Editing an antibody Fv against a bacterial DUF5615 protein

The surface this Fv covers on its target, a bacterial DUF5615 domain-containing protein, is mostly helical. One part is rich in charged side chains, and the other is a largely hydrophobic patch with an arginine at its edge.

Target sequence: MKVLLDESLPRRLKDALEGHDVSTVRDEDWDGKKNGELLELASGRFDVFVTPDQGFEHQQNLRRIDMGVIVLIAKTNRLVDYLPLVSRLLDALASRAAWPDHPRLRLTGRCT

Starting Fv: VH: QVQLKESGPGLVQPSQTLSLTCTVSGFSLTYYWINWVRQATGRGLEWMGGVFNGELTGYNSALKSRLTITRDTSKSQVFLKMHSLQSEDTATYYCARDDLDSEGSDLGLDAWGQGTTVTVSS VL: DIQMTQSPASLSASLGETVTIECRASEDIDNYLAWYQQKPGKSPQLLIYNADNLETGVPSRFSGSGSGTQYSLKINSLQSEDVASYFCQHVNLLSSTFGGGTKLELK

Predicted complex (target, then binder):
Amino acid sequence: MKVLLDESLPRRLKDALEGHDVSTVRDEDWDGKKNGELLELASGRFDVFVTPDQGFEHQQNLRRIDMGVIVLIAKTNRLVDYLPLVSRLLDALASRAAWPDHPRLRLTGRCT
Amino acid sequence: QVQLKESGPGLVQPSQTLSLTCTVSGFSLTYYWINWVRQATGRGLEWMGGVFNGELTGYNSALKSRLTITRDTSKSQVFLKMHSLQSEDTATYYCARDDLDSEGSDLGLDAWGQGTTVTVSS
Amino acid sequence: DIQMTQSPASLSASLGETVTIECRASEDIDNYLAWYQQKPGKSPQLLIYNADNLETGVPSRFSGSGSGTQYSLKINSLQSEDVASYFCQHVNLLSSTFGGGTKLELK
Repeated sequence: MKVLLDESLPRRLKDALEGHDVSTVRDEDWDGKKNGELLELASGRFDVFVTPDQGFEHQQNLRRIDMGVIVLIAKTNRLVDYLPLVSRLLDALASRAAWPDHPRLRLTGRCT
Repeated sequence: QVQLKESGPGLVQPSQTLSLTCTVSGFSLTYYWINWVRQATGRGLEWMGGVFNGELTGYNSALKSRLTITRDTSKSQVFLKMHSLQSEDTATYYCARDDLDSEGSDLGLDAWGQGTTVTVSS
Repeated sequence: DIQMTQSPASLSASLGETVTIECRASEDIDNYLAWYQQKPGKSPQLLIYNADNLETGVPSRFSGSGSGTQYSLKINSLQSEDVASYFCQHVNLLSSTFGGGTKLELK
């Protein structure tokens, strides 16, 4: 899958996501974009956006994009606290095709 | 002060299993990726693998079929087991750490053990 | 797996000279690169992380540069304690690779 990581996630997290085409918001030169702007830029280019920002759970314009959103919540924003969630994140990515029939994504859930 | 110390047998026979222990002090394994690196005499460094926890471990593809790296955080120890030893496995074996608690993107093995020499004799 | 090609394999230089060691990756590694110094009979020591950042305690005569697939380690004003082997590494949690090394000797 083509996966976009929010710039607030540790960049080394992408090392643990084998089998996917992973970019960061900074890799795309999109750092500093607001949530709605970022989703519009990424839609059609990426399959899933991974973010620690729980505000995406309430983002009403998600219904207008063709891209999944996973909210990844660790104890801290440090790599060491995200690595235990990698297996859940990979499972969520593998199940992406089984998400509801509605073309808009809903959040796969919280990885805590 | 930060220390890593490798221990194990200095001499093993071909086809046997190598078992090495890396004992750490001055830091918690909770926050570090521990790596094993080996070096044959007069040769370069070869990354063997690294461990964080039981679900997240990386291995050199050339060694993966016979190599297992595990850790016991409560004992401050990391273990290497390698099956089917041959003379080409004669080397100095190092453990080294990579900081996972960095807020930046600090990359690299910032502390190394002294190494332990393993000779595989026929 | 990413391959790391390091050159030269060996290098002789005089005190006070500037030397450069090259490291080439088989694909773009986005500055996931470290440099190590290994003095004879000793363990390796980290010199440079993130391609161009000096590790604490490393003399400023050492510098790293490069991007993408091409990286360099430079030693200005070579000193006798710089006699060592030098290694680059593509740093990756699950799949890491060292370069073949460069043995630096004094003339």

All structures and outcomes here come from computation, and none has been measured. Numbering runs sequentially along each chain, without an antibody scheme. Binder residues carry VH or VL, and unlabelled residues belong to the target. Each variant is built on the best design so far and compared with it.

1. VH L100G removes a CDR-H3 side chain that rests on Val80 and Leu83, at a position whose backbone also hydrogen bonds to that of Val80. Predicted binding is greatly reduced, and the variant cannot be placed reliably on the target. Glycine probably both uncovers the hydrophobic patch and loosens the loop.

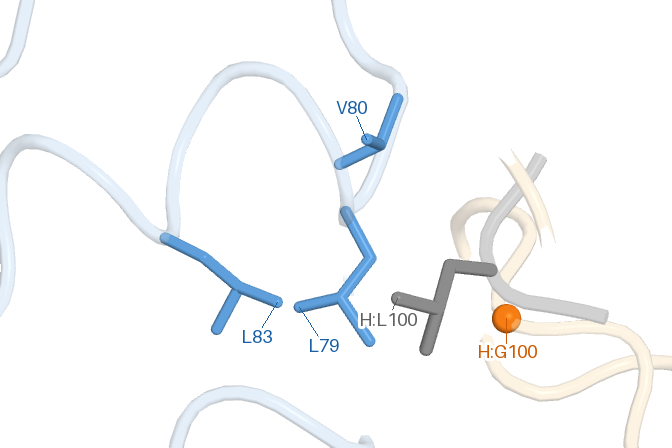
VH L100G beside Leu79, Val80 and Leu83, with the old side chain gray, the new one orange and target residues blue. Only one of the repeated predictions is pictured each time, with dashes for its possible hydrogen bonds; the text follows the consensus of the predictions, so the two can differ.

2. VH F52E replaces a CDR-H2 ring that lies against Val80, Leu83 and Pro84. The variant is predicted to bind worse. There is no dependable model of its contacts, but a carboxylate would find no partner among these nonpolar side chains to repay the loss of its water.

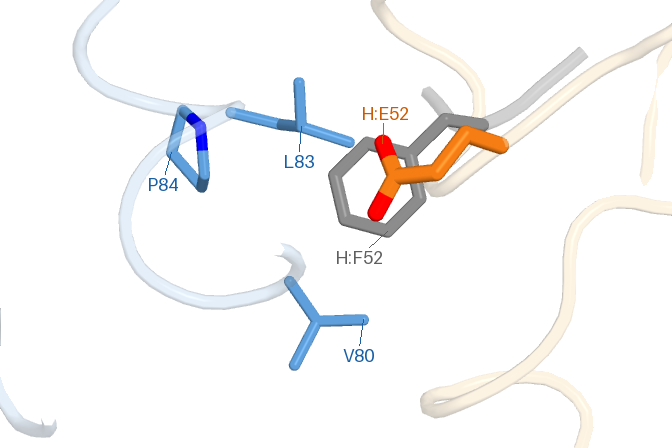
VH F52E with Val80, Leu83 and Pro84.

3. VH F52W + VL D30R changes the same ring together with a CDR-L1 aspartate, which forms a salt bridge and a backbone hydrogen bond with Arg11 but sits near the like-charged Asp27. The modelled interface improves, and both edits are carried forward. VH Trp52 keeps the phenylalanine's partners, while VL Arg30 lies against Asp27 and hydrogen bonds to its backbone. Nearby, VL Tyr32 gains Lys14 and VH Leu100 loses Leu83. A broader ring and relief of charge repulsion are both plausible causes, which this variant cannot separate.

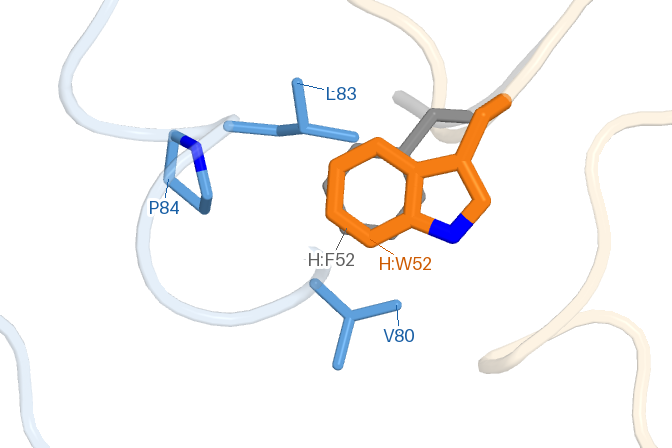
VH F52W with Val80, Leu83 and Pro84.

4. VL Y32D replaces a CDR-L1 tyrosine that touches Arg11 and Lys14 and hydrogen bonds to the Arg11 backbone. This is predicted to boost binding, and the edit is kept. VL Asp32 forms salt bridges with both basic residues, which apparently outweighs having Asp15 close by. VL Arg30 also shifts, trading its hydrogen bond to the Asp27 backbone for bonds to Arg11, Val22 and Ser23.

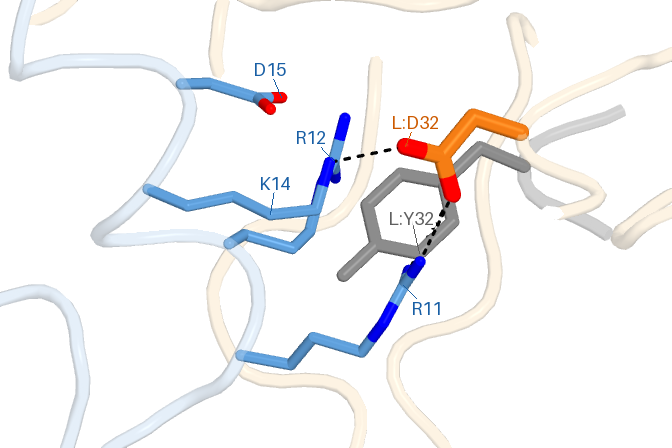
VL Y32D with Arg11, Arg12, Lys14 and Asp15.

5. VH L56I + VL R30S alters a CDR-H2 leucine touching Leu83, along with the arginine that hydrogen bonds to Arg11, Val22 and Ser23 and pairs with Asp27. The combination is expected to reduce affinity. VH Ile56 still meets Leu83, whereas VL Ser30 retains only the backbone bond to Arg11. The lost polar contacts could be responsible, but so could a poorer fit of the β-branched isoleucine.

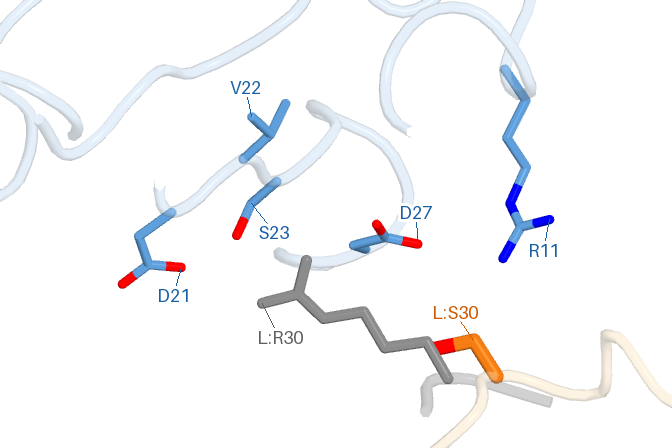
VL R30S with Arg11, Asp21, Val22, Ser23 and Asp27.

6. VL D32S exchanges the aspartate bridging Arg11 and Lys14 for a small hydroxyl. The modelled interface deteriorates. Serine hydrogen bonds to Arg11 but makes no salt bridge, and VL Arg30 leaves Val22 and Ser23 and ends up near the like-charged Lys14. The missing negative charge is a likely part of the cost.

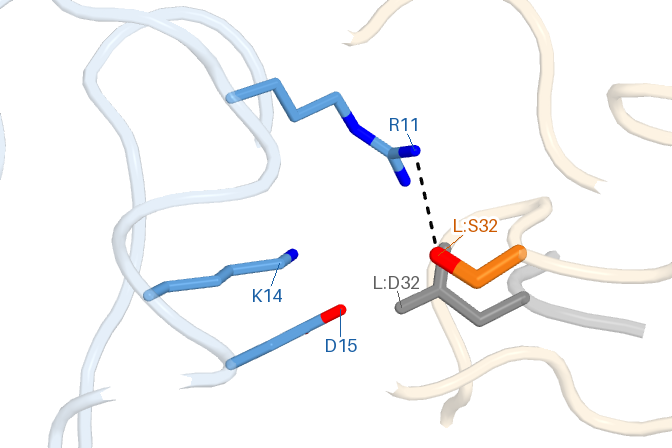
VL D32S with Arg11, Lys14 and Asp15.

7. VL D32E lengthens the acid facing Arg11 and Lys14 by a methylene. Predicted binding is reduced. Glutamate keeps the salt bridges, yet VL Arg30 again loses Val22 and Ser23 and approaches Lys14. Charge alone therefore seems insufficient, and the shorter aspartate may let the surrounding loop sit better.

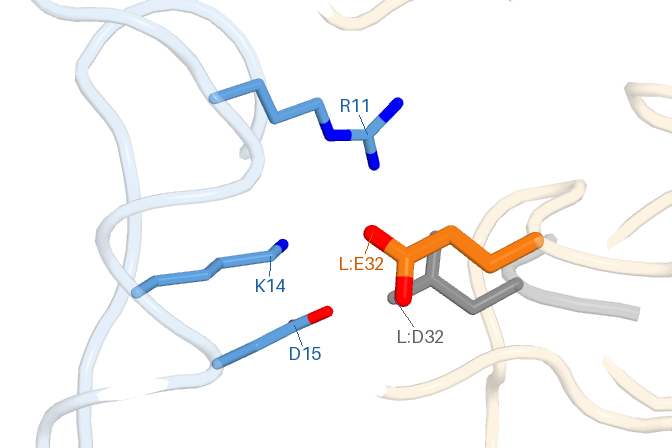
VL D32E with Arg11, Lys14 and Asp15.

8. VL D32Q puts a longer, neutral amide in place of the aspartate that pairs with Arg11 and Lys14 near Asp15. The edit is predicted to diminish binding. Glutamine hydrogen bonds to Asp15, but that evidently does not make up for the salt bridges it gives away.

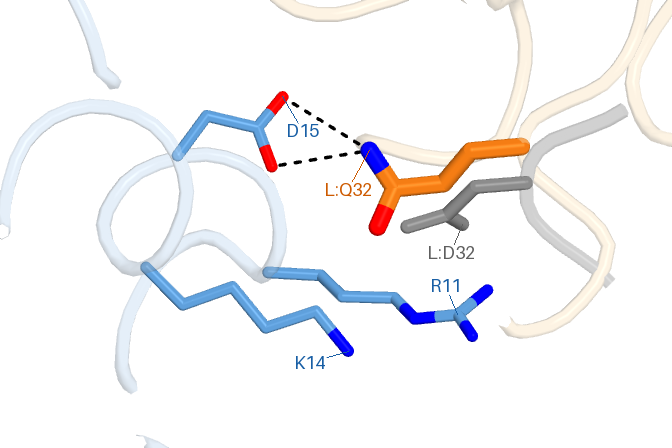
VL D32Q with Arg11, Lys14 and Asp15.

9. VH D98H + VL D32W replaces both the CDR-H3 aspartate paired with Arg12 and the CDR-L1 aspartate paired with Arg11 and Lys14. The variant is predicted to bind far worse, and its position on the target is uncertain. Removing acids from opposite this basic stretch is a likely cause, perhaps compounded by the bulk of tryptophan, though neither edit can be blamed individually.

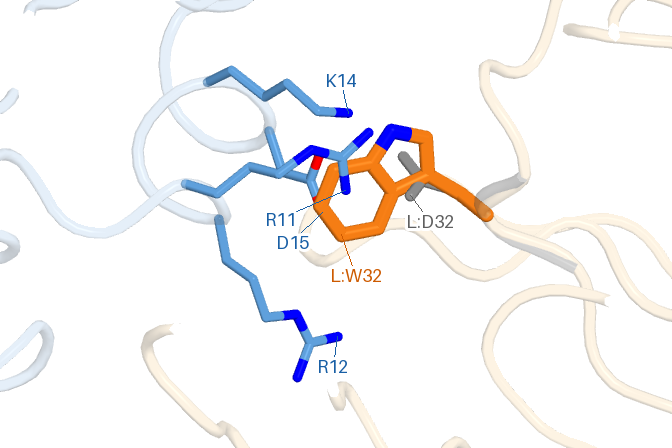
VL D32W with Arg11, Arg12, Lys14 and Asp15, the variant laid onto the earlier design's pose.

10. VL D32N keeps the shape of the aspartate facing Arg11 and Lys14 while removing its charge. Predicted binding falls sharply, with no trustworthy model of the complex. Together with the glutamate result, this suggests that the site wants both a negative charge and a short reach. Why asparagine fares worse than serine or glutamine is unclear.

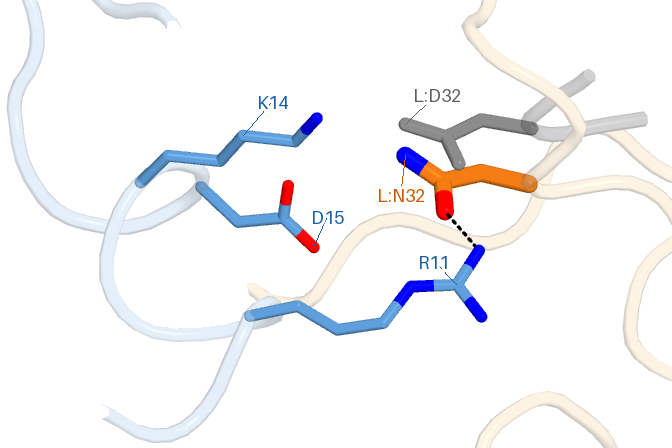
VL D32N with Arg11, Lys14 and Asp15.

11. VH L100F + VL L94G enlarges the leucine now resting on Leu79 and Val80 and removes a CDR-L3 side chain that touches Ala16 and Glu18. The pair is expected to reduce affinity greatly, and no convincing binding mode emerges. The ring may crowd the helix, the glycine may cost packing and loop rigidity, or both.

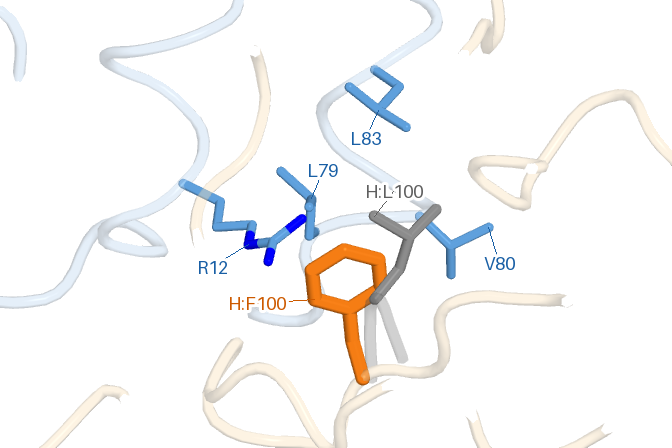
VH L100F with Arg12, Leu79, Val80 and Leu83.

12. VL R30Q + VL L94F changes the arginine that reaches Val22, Ser23 and Asp27, and the leucine against Ala16 and Glu18. Predicted binding is essentially unchanged, and neither edit is kept. VL Gln30 holds the backbone bond to Arg11 and adds a hydrogen bond to Lys14, while VL Phe94 lies against Asp15 and Ala16. Both edits may be tolerated, or a gain from one may hide a loss from the other.

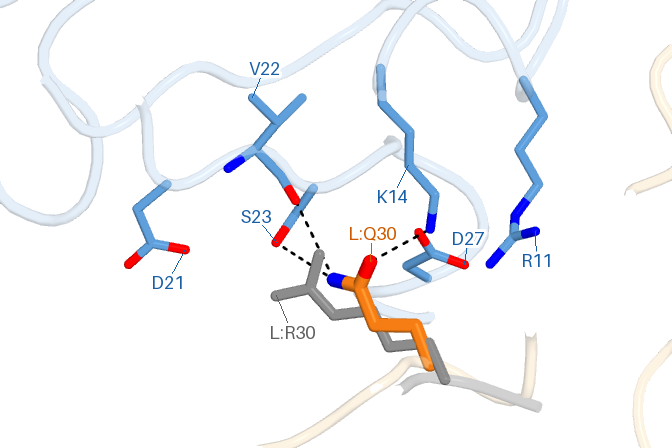
VL R30Q with Arg11, Lys14, Asp21, Val22, Ser23 and Asp27.

13. VH W33L shrinks a CDR-H1 residue that has no persistent contact with the target. The variant is predicted to bind better and becomes the best design so far. The leucine makes no lasting contact either, and the only contact that changes is VL Arg30 no longer lying against Ser23. That does not explain the gain, which might come indirectly from how the neighbouring loops settle.

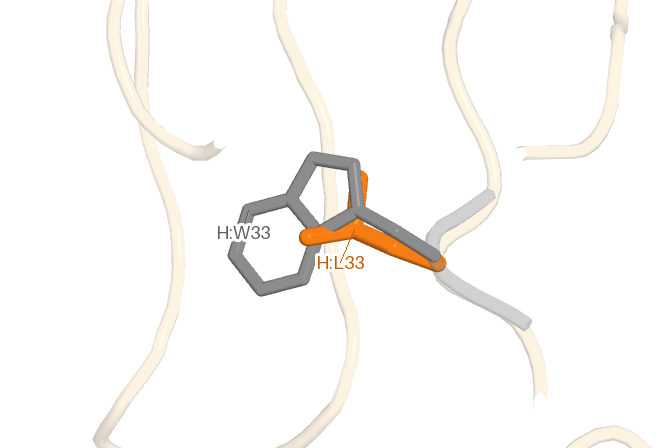
VH W33L, with no target residue close enough to be drawn.

14. VL L94A trims the leucine touching Ala16 and Glu18 to a methyl group. The modelled interface deteriorates. Alanine keeps only Glu18, and across the interface VH Trp52 loses Val80 and Pro84 while VH Leu56 picks up Val86. A larger side chain here may both cover Ala16 and help keep the Fv seated on the hydrophobic patch.

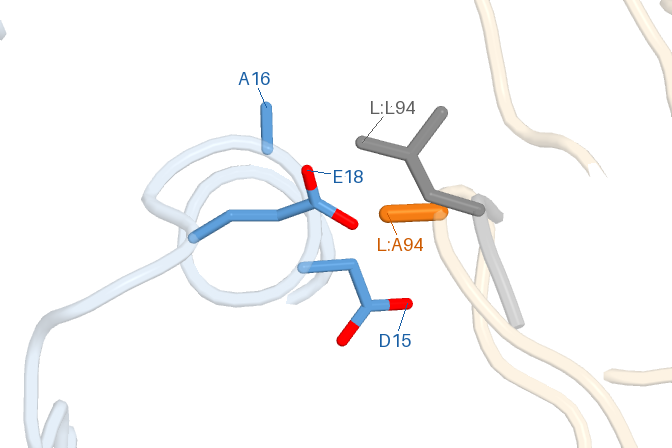
VL L94A with Asp15, Ala16 and Glu18.

15. VH L56Q swaps the leucine against Leu83 for a polar side chain of similar size. The edit is predicted to diminish binding greatly. Glutamine hydrogen bonds to the Leu83 backbone in place of the nonpolar contact, and VH Trp52 again loses Val80 and Pro84. The leucine probably completes a hydrophobic cluster with the tryptophan, a role that a hydrogen bond cannot fill.

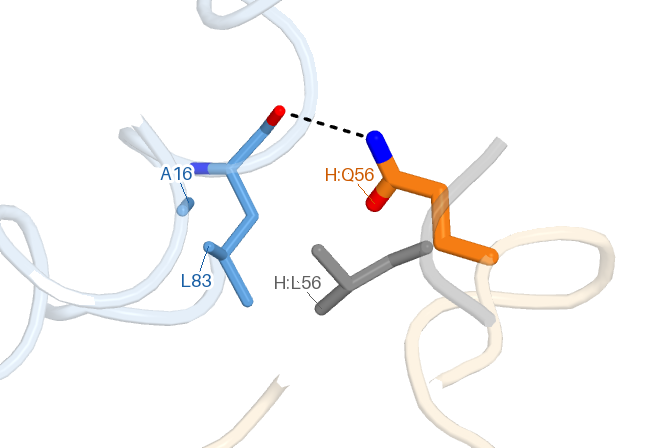
VH L56Q with Ala16 and Leu83.

16. VL R30N shortens the arginine that bonds to Val22 and Ser23 and pairs with Asp27, but also lies near the like-charged Arg11 and Lys14. Predicted binding stays about the same, so the arginine remains. Asparagine keeps only the backbone bond to Arg11, suggesting that the arginine's attractions and repulsions roughly cancel. This casts suspicion on VH L56I in variant 5, although VL R30S is never tested alone.

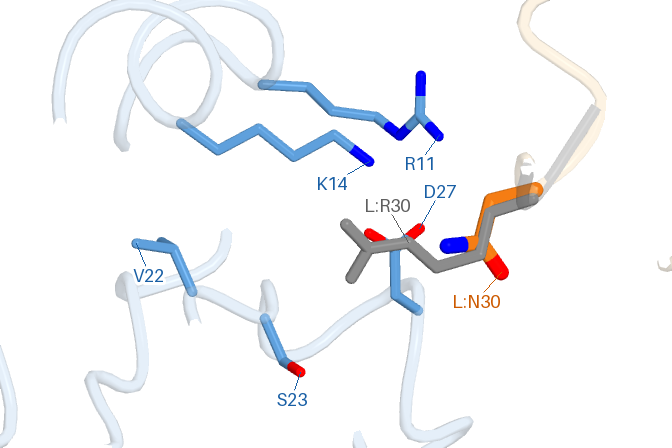
VL R30N with Arg11, Lys14, Val22, Ser23 and Asp27.

The best design overall is variant 13, carrying VH W33L + VH F52W + VL D30R + VL Y32D. It is predicted to bind far better than the starting Fv, with moderate confidence in the modelled interface.

Final Fv: VH: QVQLKESGPGLVQPSQTLSLTCTVSGFSLTYYLINWVRQATGRGLEWMGGVWNGELTGYNSALKSRLTITRDTSKSQVFLKMHSLQSEDTATYYCARDDLDSEGSDLGLDAWGQGTTVTVSS VL: DIQMTQSPASLSASLGETVTIECRASEDIRNDLAWYQQKPGKSPQLLIYNADNLETGVPSRFSGSGSGTQYSLKINSLQSEDVASYFCQHVNLLSSTFGGGTKLELK

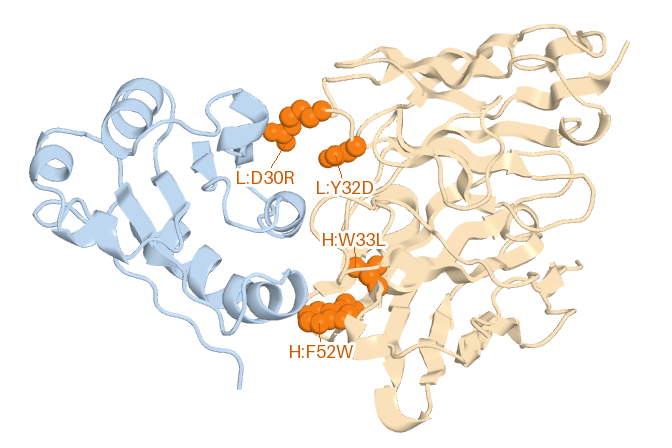
The final complex, with the target pale blue, the binder pale orange and the side chains that differ from the start as orange spheres.

On the patch formed by Leu79, Val80, Leu83 and Pro84, the predictions favor nonpolar cover: an aromatic ring at VH 52 and leucines at VH 56 and VH 100. On the charged stretch, they favor aspartate specifically at VL 32, facing Arg11 and Lys14. VH Asp98 and VH Asp101 also pair with Arg12 and Arg78, though neither is tested in isolation. VL 94 appears to need a sizeable hydrophobic side chain over Ala16. VL 30 is more forgiving, with arginine and asparagine about equal, and leucine is preferred to tryptophan at VH 33 despite making no steady contact.

The predictions argue against charged or polar groups on the hydrophobic patch, against cutting back VH Leu100 or VL Leu94, and against neutralizing or lengthening VL Asp32.